Designing a small binder for Hahella phage antitermination protein Q

The target is phage antitermination protein Q from Hahella: MTDSILLDVTRDWLVRYGRWVRAGGVLPRFERVETCLDDYDGSELLTDDQALIVDKALALLSRVQPFEGKAIKWAYIDRREIRVIARDLGRSYGAARELLRMGECIMSGLLQPHLPTHLLVDRVRNGR

The starting binder is: MRRSNLRFLRRMQRAIRKYKRRYDEALRSEGGDPELVELYRAAYIALVRHYRSYRDEAEREAA

The two are predicted to dock like this:
Amino acid sequence: MTDSILLDVTRDWLVRYGRWVRAGGVLPRFERVETCLDDYDGSELLTDDQALIVDKALALLSRVQPFEGKAIKWAYIDRREIRVIARDLGRSYGAARELLRMGECIMSGLLQPHLPTHLLVDRVRNGR
Amino acid sequence: MRRSNLRFLRRMQRAIRKYKRRYDEALRSEGGDPELVELYRAAYIALVRHYRSYRDEAEREAA
């Protein structure tokens, strides 16, 4: 129902994916599952299966839309600010922001079949 | 509606047209990577949906 919720969940998965990558999750060649034990308060981390879904989707995005893929990687894995991404791409701040938004929209489509949006759509809580 | 919203909406429309064209070309060529064909379709659907939602929200703010 709400596409803003889908986009919010997609961004959350991208943040958690970046954390998983930085913790050594999907290492080239011979990786063992490194524990993704952050100092987190126990919030859900992506499982290895979920992270590999994101990784594959991001690889496909990067093949078709290289600038959007690069922007996503820099924003969520390297945690570069949009200003830095713009400078590194040789583009304006607004153009870099639009690349990131576009990448997020496309990623939401690629990830949607793996998200439980069907189960999530009807939990409306008003009042409090 | 504000100018930045209009610019982004136009950018989404261009992306939607691009993915539709790429999908049509892949169907016609018959040699494309099937995973890419599915990517084009999924991205097209997501972009159309987000375009509509974003447009409706942007119009509501302008009213």

Every structure and outcome here comes from computed predictions, with no affinity measured.

The starting binder is the first template, meaning the best design so far. Its Leu36 rests on target Arg63, while its His50 contacts target Asp3, Leu7 and Cys105 and hydrogen-bonds to Ser108. Are L36R and H50T predicted to disrupt association? Yes, modelled association is disrupted. Arg36 only grazes target Val64. Thr50 keeps Cys105 and makes a backbone-mediated hydrogen bond with Asp3, but loses Leu7 and Ser108. Its shorter reach may matter, as may putting a positive charge near Arg63.

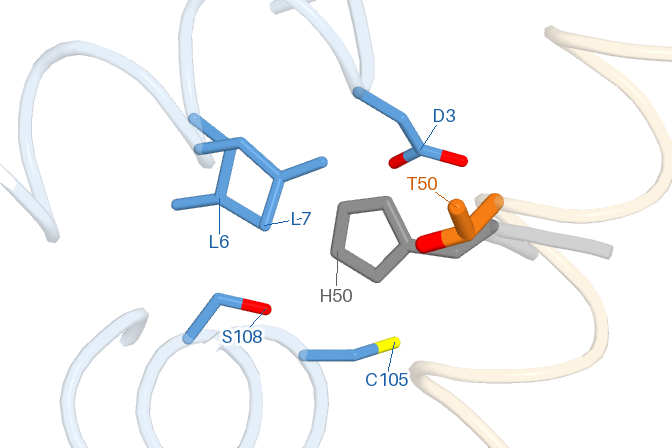
H50T is shown near target Asp3, Leu7, Cys105 and Ser108, with the old side chain gray, the new one orange and target residues blue. Only one of the repeated predictions is pictured each time, with dashes for its possible hydrogen bonds; a bond that most other predictions lack is treated as absent in the text.

Binder Phe8 lies against target Glu98 and Arg101. Does predicted binding get worse or better when F8W accompanies H50I, another change at that histidine? Most likely neither, so the template stays. Trp8 adds target Met102, and Ile50 holds Leu7 and Cys105 without the Ser108 bond. Nonpolar contact may make up for the lost polar one.

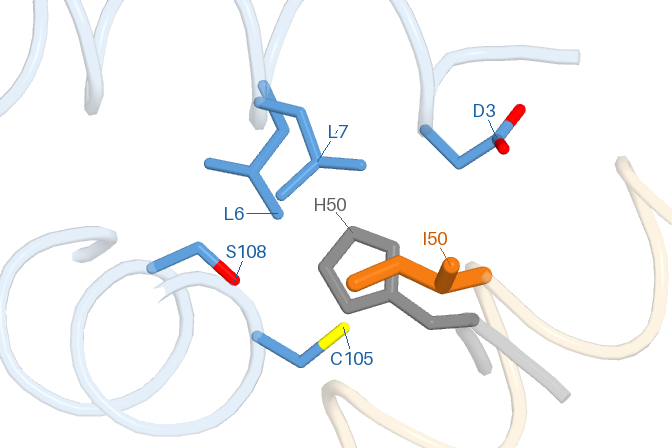
H50I is shown near target Asp3, Leu7, Cys105 and Ser108.

Binder Leu36 and Tyr40 touch target Arg63 and Val64, respectively. Binder Ala42 skims target Gly109 and Leu110, and binder Tyr54 skims Arg101. Does the L36F, Y40F, A42Q, Y54L variant retain, exceed or fall short of the template's predicted binding? It retains it and is not adopted. Both phenylalanines add target Leu60, Gln42 meets Pro113, and Leu54 still skims Arg101. Binder Leu39 loses Val64, so contact seems to be redistributed without net benefit.

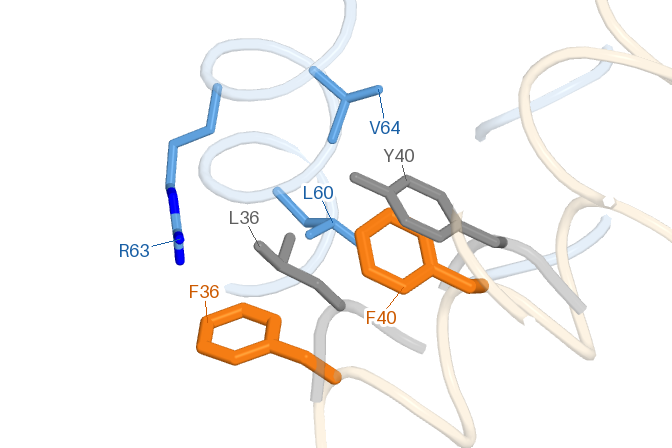
L36F and Y40F are shown near target Leu60, Arg63 and Val64.

Binder Met12 lightly touches target Met102 and Cys105, as binder Tyr54 does Arg101. Do M12I and Y54W help or harm predicted binding? Neither, really, and the template stands. Ile12 remains marginal, while the larger ring of Trp54 settles against target Arg101. Binder Leu47 loses target Ile106, perhaps offsetting that gain.

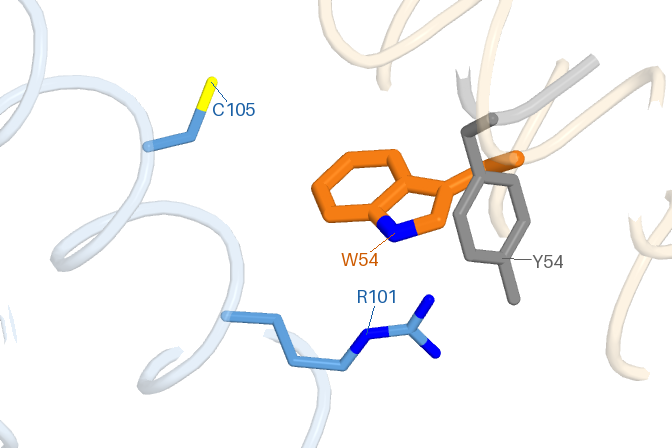
Y54W is shown near target Arg101 and Cys105.

Binder Tyr19 covers target Val64, Gln65 and Ile106, hydrogen-bonding to Gln65. Binder Arg49 touches target Asp3 and hydrogen-bonds to Gln112. Should the Y19R, R49K variant bind better or worse than the template? Much worse; predicted binding drops sharply, and no reliable bound structure emerges. Lysine preserves the charge at 49, so suspicion falls on replacing a ring with a charged chain over nonpolar Val64 and Ile106.

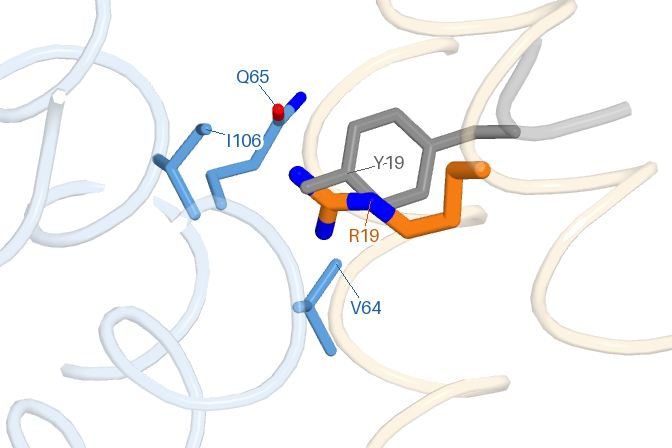
Y19R is shown near target Val64, Gln65 and Ile106.

Binder Arg11 forms a salt bridge with target Glu98 and lies on Met102. Binder Arg7 brushes Glu98, Lys18 brushes target Gln65, and Leu36 meets target Arg63. Are R7S, R11V, K18N and L36G expected to disrupt association? Yes, predicted association weakens, and the binder's placement is uncertain. All these side chains shrink, probably sacrificing reach, and glycine may also loosen the binder's second helix.

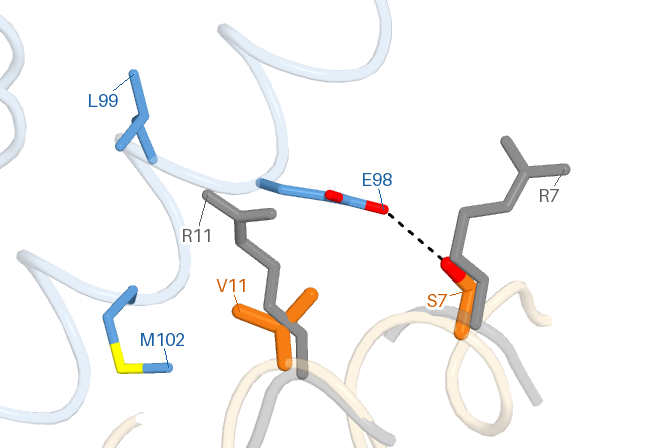
R11V and R7S are shown near target Glu98, Leu99 and Met102.

Binder Arg7 and Arg11 face target Glu98, binder Leu47 touches Ile106, and binder His50 sits by Leu7, Cys105 and Ser108. Does predicted binding get worse or better with R7H, R11Y, L47Y and H50N? Far worse, most likely. With no dependable model of the complex, the cause is unclear. Tyr47 might crowd a site that fits leucine, or the smaller, polar Asn50 might cover target Leu7 poorly.

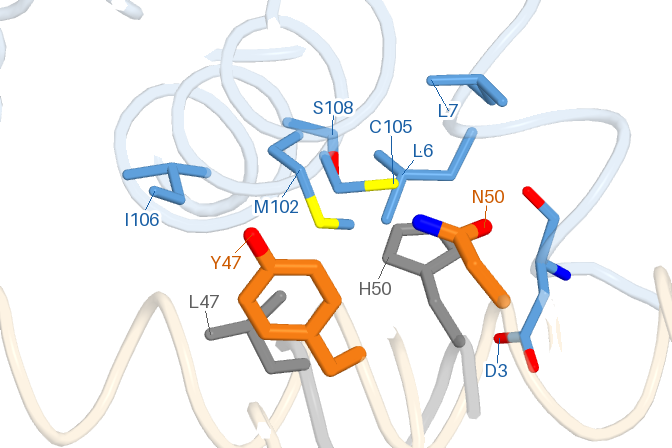
H50N and L47Y are shown near target Leu7, Met102, Cys105, Ile106 and Ser108.

Binder Phe8 touches target Glu98 and Arg101, and binder Arg11 pairs with Glu98. Binder Leu39 nestles among target Leu60, Val64 and Leu110, and binder Ser53 meets Asp3. Does the F8R, R11E, L39V, S53T variant retain, exceed or fall short of the template's predicted binding? It falls short, with no trustworthy placement. Arg8 near target Arg101 and Glu11 near Glu98 could each meet repulsion, and Val39 may underfill its nonpolar patch.

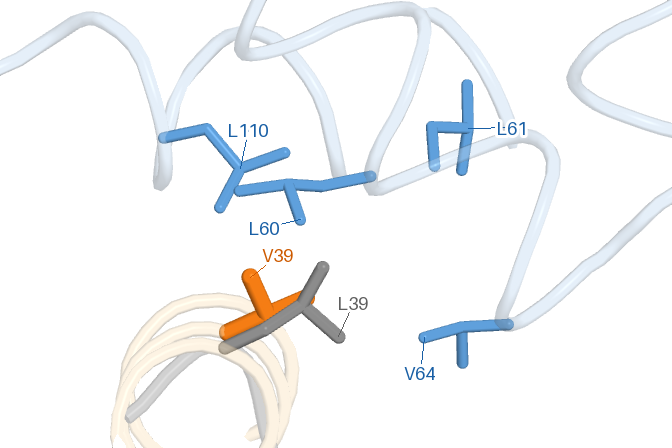
L39V is shown near target Leu60, Leu61, Val64 and Leu110.

Binder Arg7 grazes target Glu98, binder Ala15 touches Met102, and binder Tyr19 and Leu39 both cover Val64. Do R7Y, A15V, Y19K and L39K help or harm predicted binding? They harm it greatly, leaving the bound arrangement unresolved. Plausibly the lysines bring charge to a greasy surface, where shedding their surrounding water is costly.

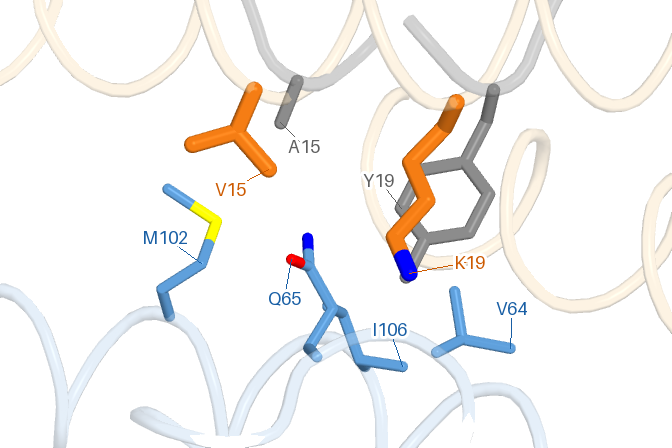
Y19K and A15V are shown near target Val64, Gln65, Met102 and Ile106, with the variant overlaid on the template's pose.

Binder Phe8 contacts target Glu98 and Arg101, while binder Lys18 hardly reaches Gln65. Should the F8M, K18F variant bind better or worse than the template? Much better; predicted binding rises sharply, and this becomes the template. Met8 keeps both contacts and adds target Met102, while Phe18 lies against Val64. Binder Leu47 also gains Met102, although Ala15 eases away from it. Broader nonpolar coverage is the likely reason. Trp8 also reached Met102 with no overall gain, which hints at a role for Phe18, but neither change is tested alone.

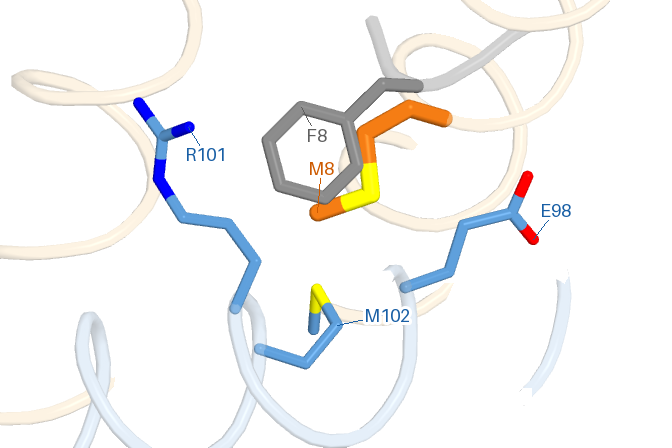
F8M is shown near target Glu98, Arg101 and Met102.

Binder Met8 and Arg11 now share target Glu98 and Met102. Binder Leu39 contacts target Leu60, Val64 and Leu110, and binder Tyr54 rests on Arg101. Are M8A, R11Q, L39I and Y54W predicted to disrupt association? Yes, severely, and no convincing complex forms in the model. Trp54 was tolerated earlier, so likelier causes are the lost reach at 8, the lost salt bridge at 11 or the different branching at 39.

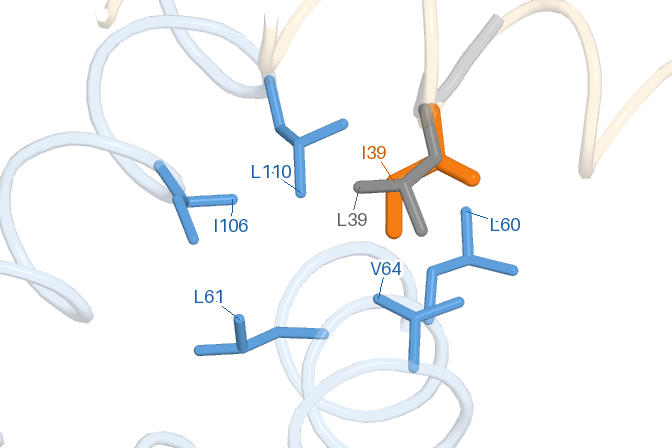
L39I is shown near target Leu60, Leu61, Val64, Ile106 and Leu110.

Binder Arg11 pairs with target Glu98 but also lies near the like-charged Arg91. Binder Ala15 grazes target Met102, Arg22 has no steady partner, and Leu39 fills the patch around target Leu60. Does predicted binding get worse or better with R11Y, A15Q, R22K and L39M? Better, most likely, making this the new template. Tyr11 spreads over target Glu98, Leu99 and Met102 and hydrogen-bonds to Glu68. Gln15 touches Met102 and hydrogen-bonds to target Gln65. Met39 keeps leucine's partners, and Lys22 stays free. Combining surface coverage with hydrogen bonds, and removing the charge near Arg91, may outweigh the lost salt bridge. R11Y also appeared in a much poorer variant, so the accompanying residues evidently matter.

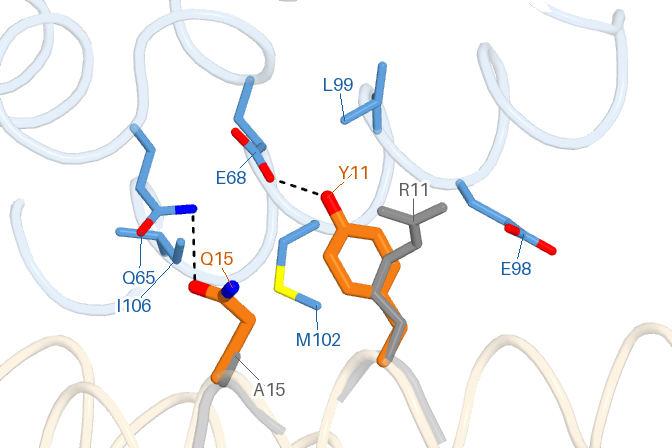
R11Y and A15Q are shown near target Gln65, Glu68, Glu98, Leu99 and Met102.

Binder Arg7 and Arg49 now form salt bridges with target Glu98 and Asp3, respectively. Binder Tyr11 spans target Glu68 to Met102, and Tyr19 covers target Val64, Gln65 and Ile106. Does the R7S, Y11N, Y19V, R49N variant retain, exceed or fall short of the template's predicted binding? It falls far short, and its position on the target is uncertain. Losing both rings and both charges probably removes too much support.

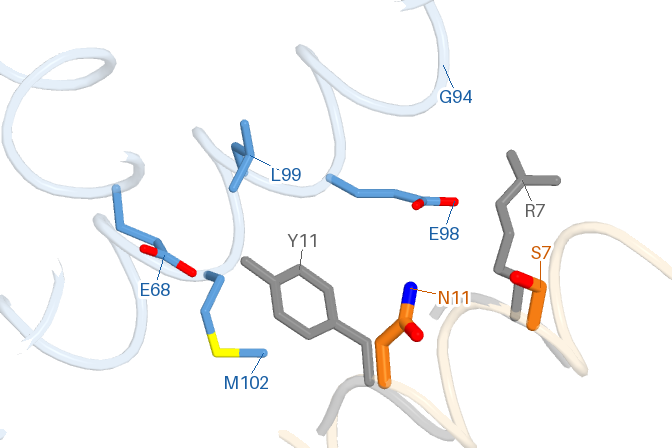
Y11N and R7S are shown near target Glu68, Glu98, Leu99 and Met102, with the variant overlaid on the template's pose.

Binder Tyr11 and Tyr19 hold those same contacts, Arg49 pairs with target Asp3, and Ala43 skims target Ile106 and Leu110. Do Y11A, Y19K, A43G and R49H help or harm predicted binding? They harm it. Ala11 only brushes target Met102, Gly43 skims Ile106, and His49 has no steady partner. Lys19 keeps Ile106 and hydrogen-bonds to Gln65 but loses Val64, as does binder Phe18. The new bond apparently cannot repay the lost coverage and salt bridge.

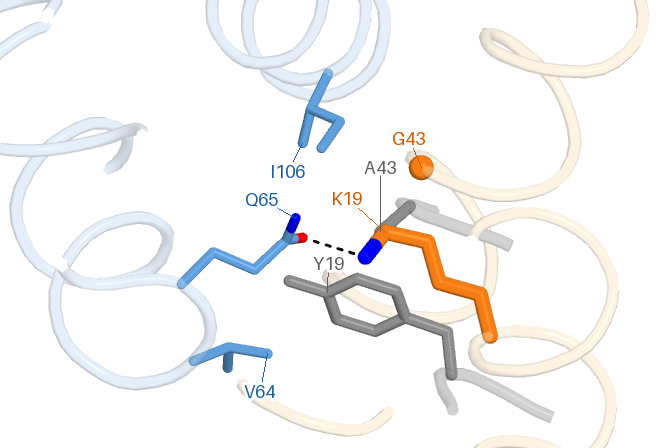
Y19K and A43G are shown near target Val64, Gln65 and Ile106.

Binder Tyr11 bonds to target Glu68, and binder Glu35 forms a salt bridge with Lys56. Binder Met39 covers target Leu60, Val64 and Leu110, while binder Leu47 touches Met102 and Ile106. Should the Y11W, E35F, M39Q, L47M variant bind better or worse than the template? Much worse; predicted binding falls steeply, without a credible bound structure. Possible causes include removing the hydroxyl at 11, removing the charge at 35 and putting polar Gln39 on a nonpolar patch.

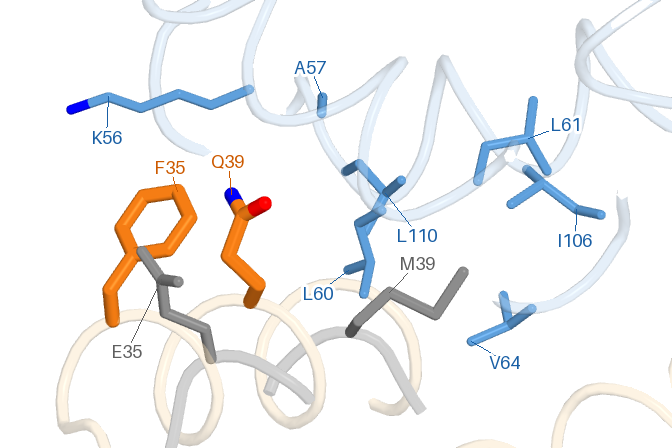
M39Q and E35F are shown near target Lys56, Leu60, Val64 and Leu110.

Binder Tyr19 lies across target Val64, Gln65 and Ile106, and binder Glu35 pairs with Lys56. Are Y19N and E35F expected to disrupt association? Yes, predicted association is badly disrupted, and the binder cannot be placed reliably. Asparagine is probably too small and polar to replace the ring, and phenylalanine cannot form a salt bridge. Either could be responsible.

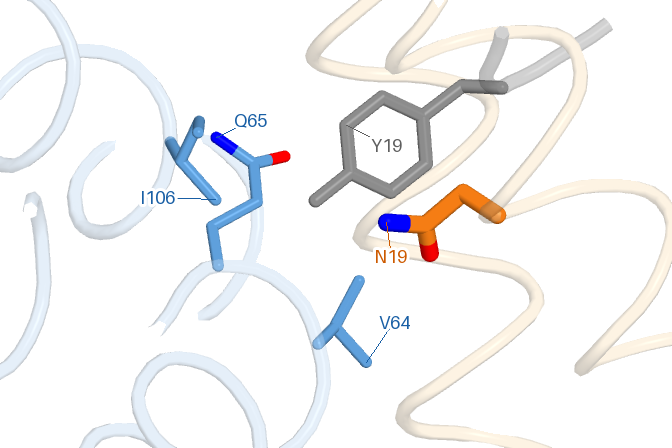
Y19N is shown near target Val64, Gln65 and Ile106.

The best design carries F8M, R11Y, A15Q, K18F, R22K and L39M, and is predicted to bind far better than the start, with a confidently modelled interface: MRRSNLRMLRYMQRQIRFYKRKYDEALRSEGGDPELVEMYRAAYIALVRHYRSYRDEAEREAA

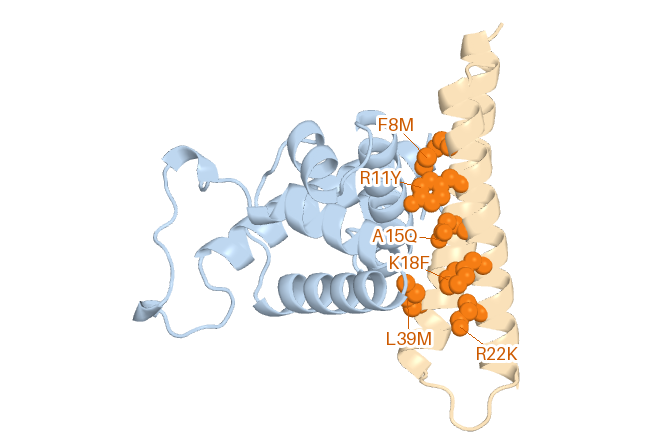
The final complex shows the target in pale blue, the binder in pale orange and the changed side chains as orange spheres.

The predictions favor broad nonpolar coverage bordered by polar partners, though combined changes leave individual contributions uncertain. On the binder's first helix, that means methionine at 8 over target Met102, aromatic rings at 18 and 19 over Val64, and tyrosine at 11 and glutamine at 15, which touch Met102 while hydrogen-bonding to Glu68 and Gln65. On the second helix, it means methionine or leucine at 39 against target Leu60, Val64 and Leu110, leucine at 47 against Met102 and Ile106, and histidine, or perhaps isoleucine, at 50 against Leu7 and Cys105. Binder Arg7, Glu35 and Arg49 complement the charges of target Glu98, Lys56 and Asp3.

The predictions argue against replacing binder Tyr19, shortening the side chain at 11, putting polar or charged groups at 39, or stripping those salt bridges. Extra bulk at 36 or 54 appears tolerated but brings no clear predicted gain.